The binder covered a mixed surface on an HP domain-containing protein: a helix bearing exposed leucine, tryptophan and lysine side chains, an arginine-bearing loop, and the phenylalanine that ends the chain. Every structure and binding outcome described here was computed, and none was measured by experiment.

Target sequence: MCSFQVYPYEVLSVTHRVRVKLPRDVDRTRLERHLSPEDFHIVFGMTLDQFDRMALWKKNDMKKKARLF

Starting minibinder, 92 residues: PEKEILKILERIFDRVDPKNIGSVAEKMSFAIGDRLGVLAFDVFDAITDFMREVIKKNGLEDAFDNNPEANVRFARKQRKDMAKFVRKRLGL

Modelled complex:
Amino acid sequence: MCSFQVYPYEVLSVTHRVRVKLPRDVDRTRLERHLSPEDFHIVFGMTLDQFDRMALWKKNDMKKKARLF
Amino acid sequence: PEKEILKILERIFDRVDPKNIGSVAEKMSFAIGDRLGVLAFDVFDAITDFMREVIKKNGLEDAFDNNPEANVRFARKQRKDMAKFVRKRLGL
């Protein structure tokens, strides 16, 4: 069973500086997967399943705006 | 540096896991940033701006929902223009 350890948005988001530190079990290429379902919906306005059905350019734009890169 | 960027893009497109397409731009950004000594965020910003503008210019805003393989095929076709755009945007 594959699951992502959940972290608060504030731990995962970038603040327009060089990223200093992420927990060692965070996949930095999939930061949005580390959000709780509740935080995911607050940040993106949809469920993870809905997000995953969107075109790649759209998903990347939303990740950038959410500072989850 | 344009050819180096293109080689990285080609490697990442050649190795895309079809069950995990969503990480492609991040992987490009970390690889290019590491290789050329620029911030990965700035690379990601350039890649995402490029793809948004190409999509809009071609009227494809709604073309790739629920079709991850077509997303990747289209993005791969843009790789030479993407490498050029990234080099220019970052002053390389």

Each design carried substitutions in the parent, the best binder up to that point, and replaced it only if predicted binding improved.

## Design 1: E26K and L60Y

Binder Glu26 lay against target Thr29 and Phe69 and formed a salt bridge with Lys63, despite the nearby Glu32. Binder Leu60 grazed target Trp57. With both replaced, predicted binding was greatly reduced, and the complex could not be modelled reliably. Lysine may have turned attraction to Lys63 into repulsion, but the bulkier tyrosine could also have contributed.

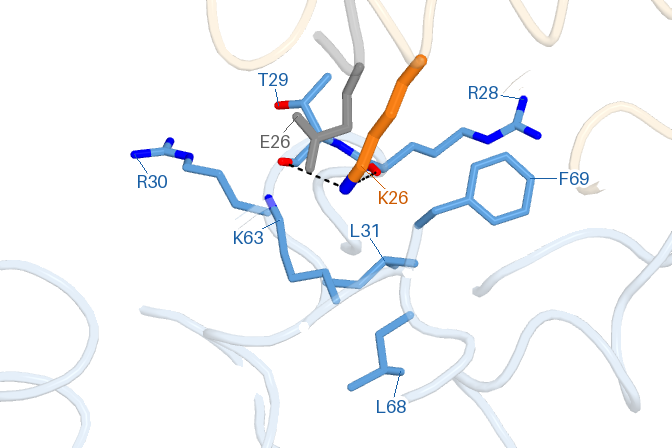
E26K, with the old side chain in gray, the new one in orange and target residues, including Thr29, Lys63 and Phe69, in blue. Dashes in these pictures mark polar contacts in a single prediction; a bond that most other predictions lack is treated as absent in the text.

## Design 2: N71E

Asn71, in the binder's fourth helix, touched target Leu56 and hydrogen-bonded to its backbone. Glutamate improved predicted binding, and this design became the parent. Glu71 bonded to the backbone of both Leu56 and Trp57 and lay against target residues Ala55 through Trp57, while binder Pro68 gained contact with Leu56. The extra methylene probably brought the side-chain oxygens within reach of more backbone NH groups.

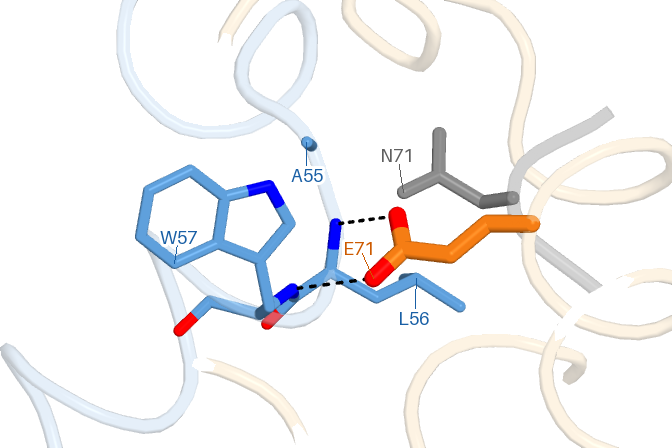
N71E beside target Ala55, Leu56 and Trp57.

## Design 3: F44M and D62G

Phe44, in the binder's third helix, rested against target Asn60, Lys64 and Phe69, while binder Asp62 skimmed target Lys58 from a loop. The pair reduced predicted binding. Met44 no longer reached Lys64, Gly62 made no lasting contact, and binder Phe41 and Asp42 lost their hold on target Arg17. Either the loss of a broad ring or a more flexible loop could have been responsible.

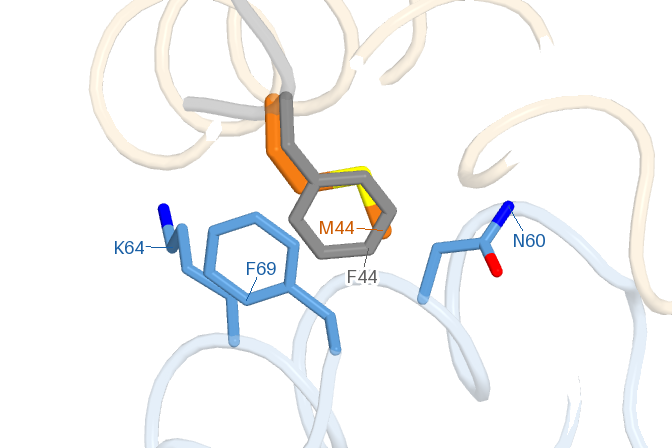
F44M with target Asn60, Lys64 and Phe69.

## Design 4: T48V

Binder Thr48 touched target Asn60 and hydrogen-bonded to Lys64. Valine, similar in shape but lacking the hydroxyl, left predicted binding essentially unchanged. It fitted against target Asn60, Asp61 and Lys64, suggesting that packing could stand in for the hydrogen bond.

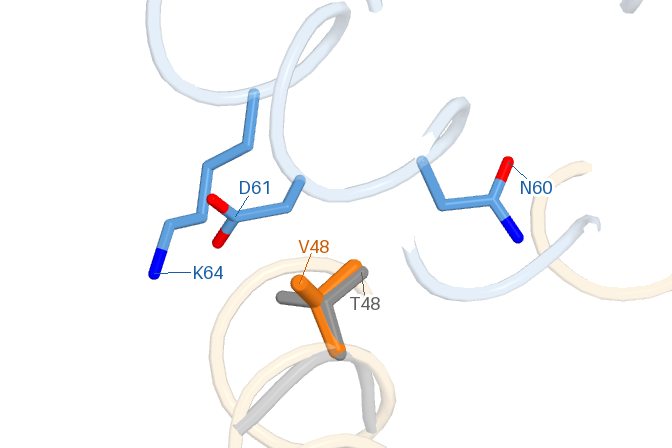
T48V with target Asn60, Asp61 and Lys64.

## Design 5: I55H

Ile55, in the binder's third helix, leaned on target Trp57. Predicted binding held steady with histidine. The imidazole met the same tryptophan, so this contact apparently did not require an aliphatic partner.

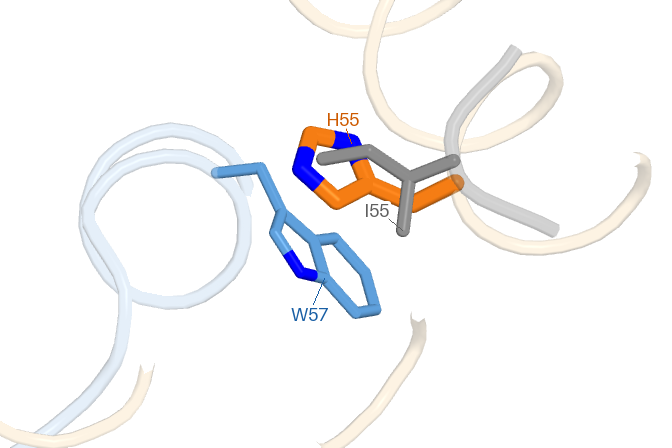
I55H next to target Trp57.

## Design 6: F30Y and D45S

Phe30, in the binder's second helix, contacted target Arg28, Thr29 and Phe69, and binder Asp45 formed a salt bridge with target Lys64. Together the substitutions improved predicted binding, and both passed into the new parent. Tyr30 stayed against Arg28 and Phe69, while Ser45 touched Lys64 without the charge pairing. Binder Phe44 now reached target Lys63, and binder Thr48 traded its hydrogen bond for packing against Asp61 and Lys64. The third helix may have settled more closely, though neither substitution could be credited alone.

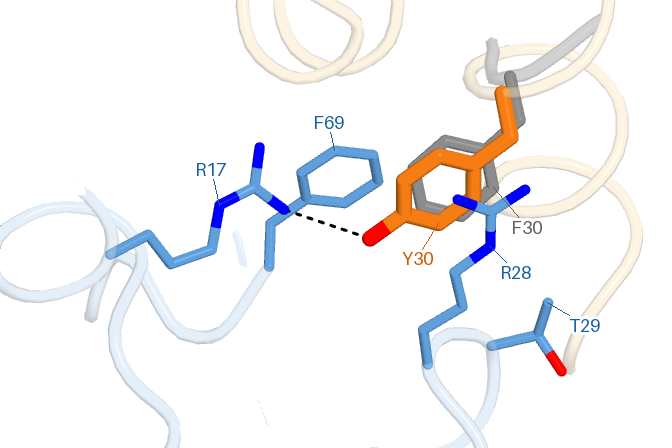
F30Y among target Arg17, Arg28, Thr29 and Phe69.

## Design 7: Y30W and N66E

Binder Tyr30 lay against target Arg28 and Phe69, and binder Asn66 shared a backbone-to-backbone hydrogen bond with target Arg53. No appreciable change in predicted binding followed. Trp30 kept both neighbours and added a hydrogen bond to the Arg28 backbone. Glu66 preserved the main-chain bond, which needs no particular side chain, and also lay against Arg53. The added contacts evidently brought no net benefit.

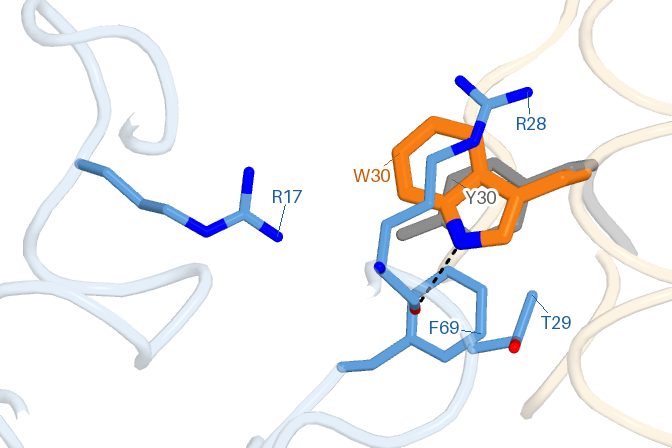
Y30W near target Arg17, Arg28, Thr29 and Phe69.

## Design 8: E71R

The parent's Glu71 held the backbone of target Leu56 and Trp57. Arginine sharply reduced predicted binding. It touched only Leu56 and made neither hydrogen bond, and binder Glu61 and Asp65 also lost their hydrogen bonds to the target. A guanidinium group donates hydrogen bonds rather than accepting them, which probably made it a poor partner for this stretch of backbone.

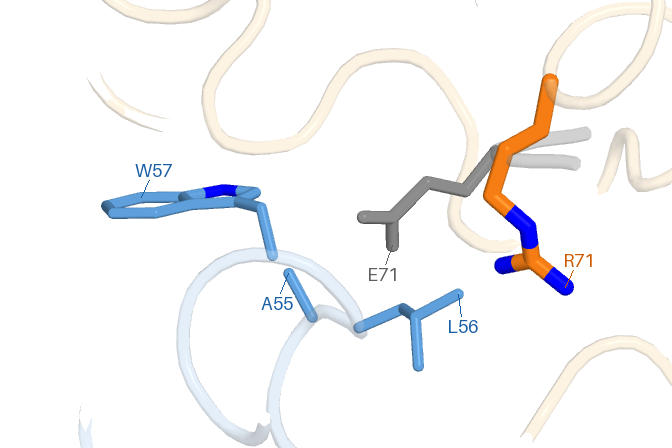
E71R facing target Ala55, Leu56 and Trp57.

## Design 9: E71K

Lysine was next placed where binder Glu71 bonded to the Leu56 and Trp57 backbone of the target. Predicted binding was again greatly reduced, and no dependable bound arrangement emerged. Like arginine, lysine offers no side-chain acceptor, and its positive charge may have been unwelcome near target Lys58.

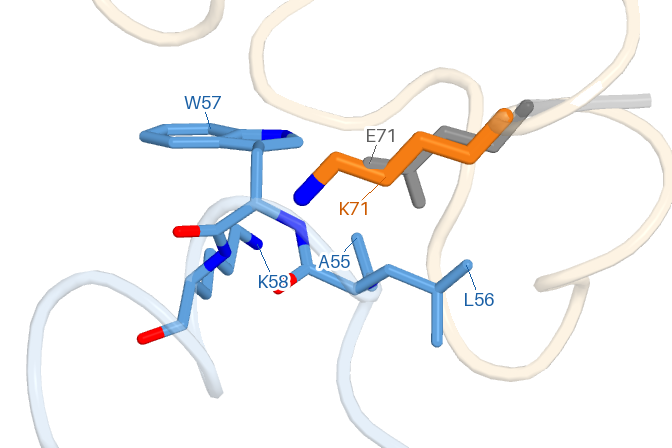
E71K laid onto the parent's pose, with target Ala55, Leu56, Trp57 and Lys58.

## Design 10: S23L and Y30W

Ser23, in the binder's second helix, touched target Thr29 and hydrogen-bonded to its backbone, while binder Tyr30 met target Arg28 and Phe69. The result was a large reduction in predicted binding. Leu23 lost the bond and lay against target Arg30 instead, whereas Trp30 made the same contacts as in design 7. Because tryptophan had been tolerated there, the loss of the small, polar serine was the likelier cause, although S23L was never tried alone.

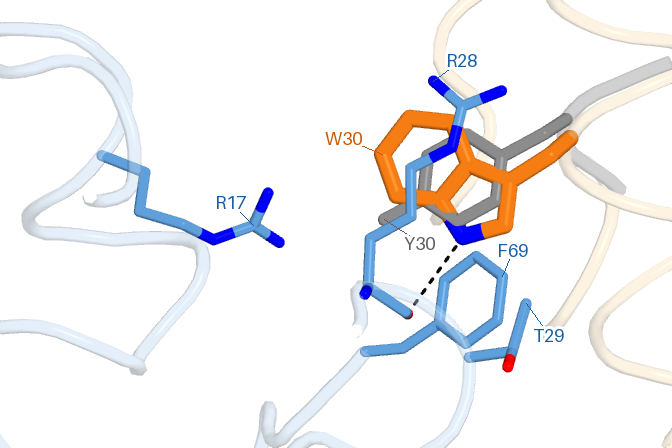
Y30W, with target Arg17, Arg28, Thr29 and Phe69 drawn.

## Design 11: E61L

Binder Glu61, in a loop, rested on target Trp57 and hydrogen-bonded through its backbone to target Lys58. Leucine left predicted binding about where it was. It kept the tryptophan contact but not the hydrogen bond, and its nonpolar surface may have made up the difference.

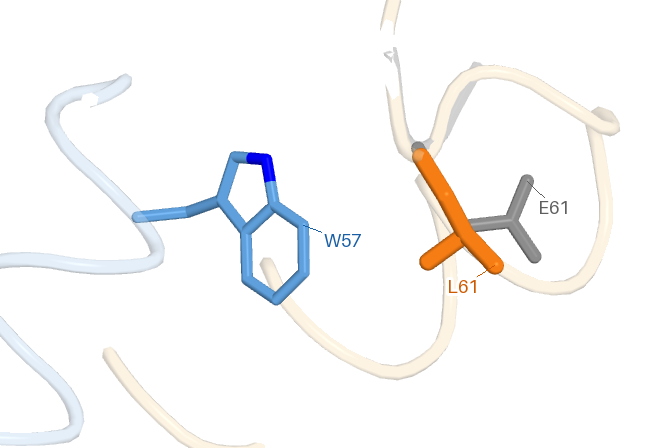
E61L against target Trp57.

## Design 12: E71Q

Binder Glu71, with its bonds to the backbone of target Leu56 and Trp57, was exchanged for its neutral amide counterpart. Predicted binding was effectively unchanged. Gln71 kept both hydrogen bonds and lost only the Ala55 contact. Taken with asparagine, arginine and lysine, this suggested that the site called for an acceptor at the right distance, with negative charge optional.

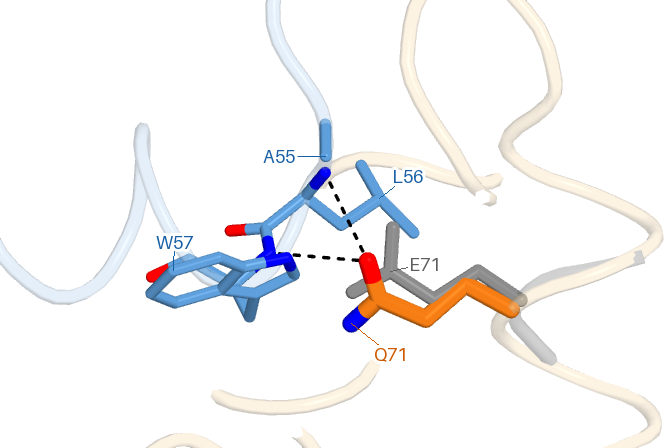
E71Q alongside target Ala55, Leu56 and Trp57.

## Design 13: F64M

Phe64, in a binder loop, only brushed target Ala55. Methionine made little difference to predicted binding. It made similarly faint contact with Ala55 and Trp57, as might be expected at the rim of an interface.

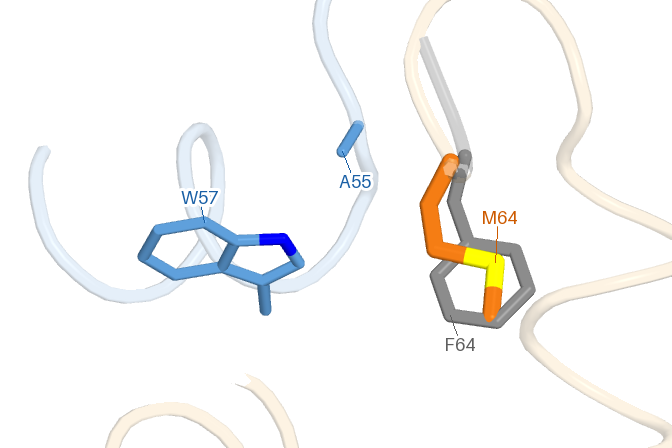
F64M near target Ala55 and Trp57.

## Design 14: D65E

Binder Asp65 hydrogen-bonded to the backbone of target Ala55 and formed a salt bridge with Lys58. With the longer glutamate, predicted binding stayed much the same. Yet Glu65 lost both interactions and merely skimmed target Arg53 and Ala55, while binder Asn66 gained packing against Arg53. The contacts did not readily explain why this cost so little.

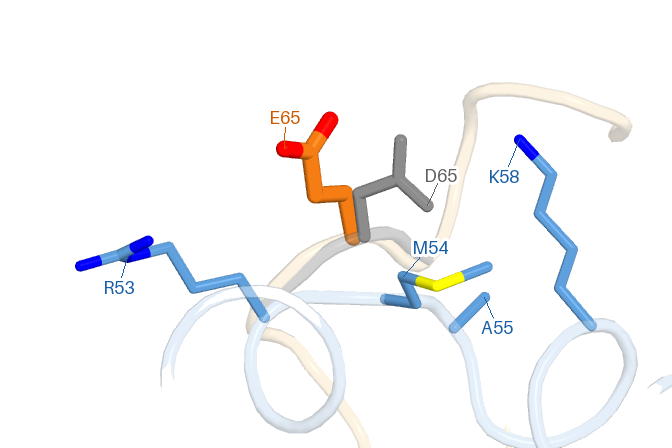
D65E with target Arg53, Met54, Ala55 and Lys58.

## Design 15: R52K

Arg52, in the binder's third helix, lay on target Trp57 and paired with Asp61, close to the like-charged Lys64. Predicted binding was largely unchanged by lysine. The new residue kept the tryptophan contact and the salt bridge, now with target Lys65 nearby. Either long, positive side chain seemed able to serve.

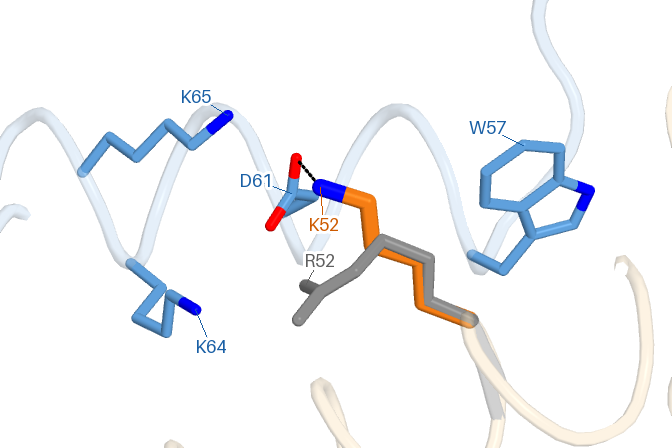
R52K among target Trp57, Asp61, Lys64 and Lys65.

## Design 16: P68K

Pro68, in the binder's fourth helix, touched target Leu56. Lysine neither improved nor reduced predicted binding appreciably. It kept that contact and hydrogen-bonded to the backbone of target Asp52 and Met54. Its approach to the positive target Lys59, and the loss of packing between binder Glu71 and Trp57, may have offset the gain.

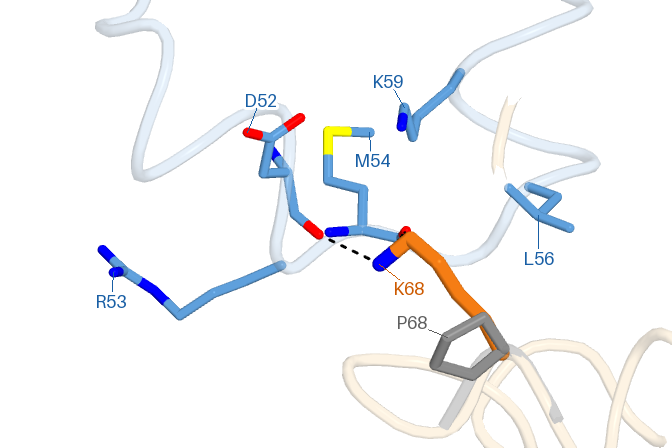
P68K with target Asp52, Arg53, Met54, Leu56 and Lys59.

## Design 17: F44D

In the parent, Phe44 sat among target Asn60, Lys63, Lys64 and Phe69. Aspartate reduced predicted binding severely. Asp44 touched only Phe69 and formed no salt bridge with either lysine, and binder Thr48 lost contact with Asn60. The lysines probably served here as hydrocarbon walls, which a ring could cover and a short carboxylate could not.

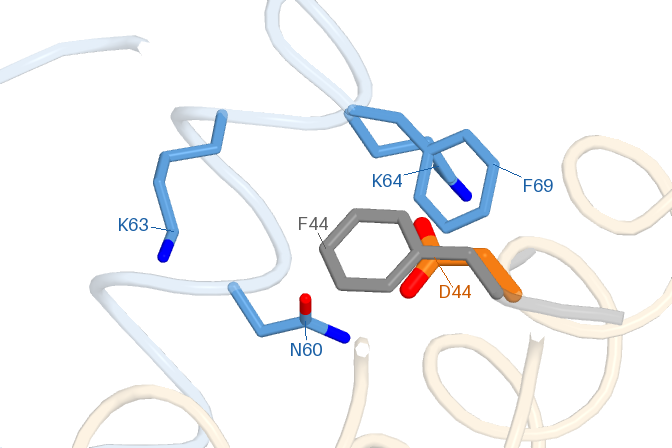
F44D amid target Asn60, Lys63, Lys64 and Phe69.

## The final binder

Design 6, carrying N71E, F30Y and D45S, was the best overall. Its interface was modelled with confidence, and its predicted binding was greatly improved over the starting binder.

Final sequence: PEKEILKILERIFDRVDPKNIGSVAEKMSYAIGDRLGVLAFDVFSAITDFMREVIKKNGLEDAFDNNPEAEVRFARKQRKDMAKFVRKRLGL

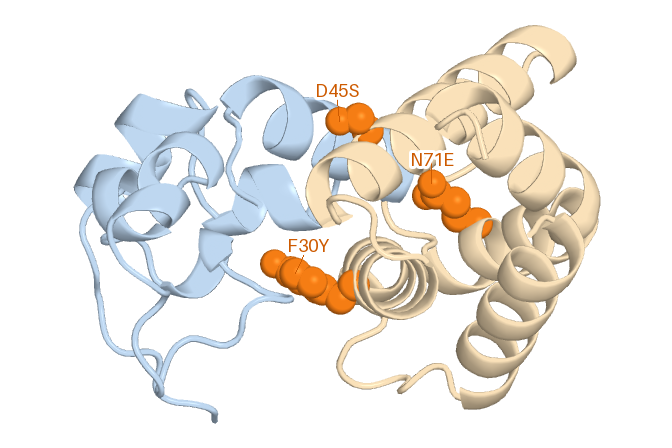
The final complex, with the target in pale blue, the binder in pale orange and the side chains that differ from the start as orange spheres.

## What the target asked of a binder

The predictions most clearly favored two features. Binder position 71 needed an acceptor long enough to reach the backbone of target Leu56 and Trp57: glutamate or glutamine did best, and arginine and lysine were strongly disfavored. Position 44 was best served by a large hydrophobic ring against target Asn60, Lys63, Lys64 and Phe69, where a short acid fared badly.

On the weaker evidence of paired substitutions, the predictions favored a small hydrogen-bonding residue at binder position 23 beside target Thr29, an acid at 26 facing target Lys63, and tyrosine at 30 together with serine at 45. Leucine at 23 and lysine at 26 were best avoided.

Binder position 52 accepted arginine or lysine opposite target Asp61, and positions 48, 55, 61, 64, 65 and 68 each tolerated the substitution tried. Extra hydrogen bonds did not by themselves raise predicted binding, and complementary charge was no replacement for a side chain that fitted.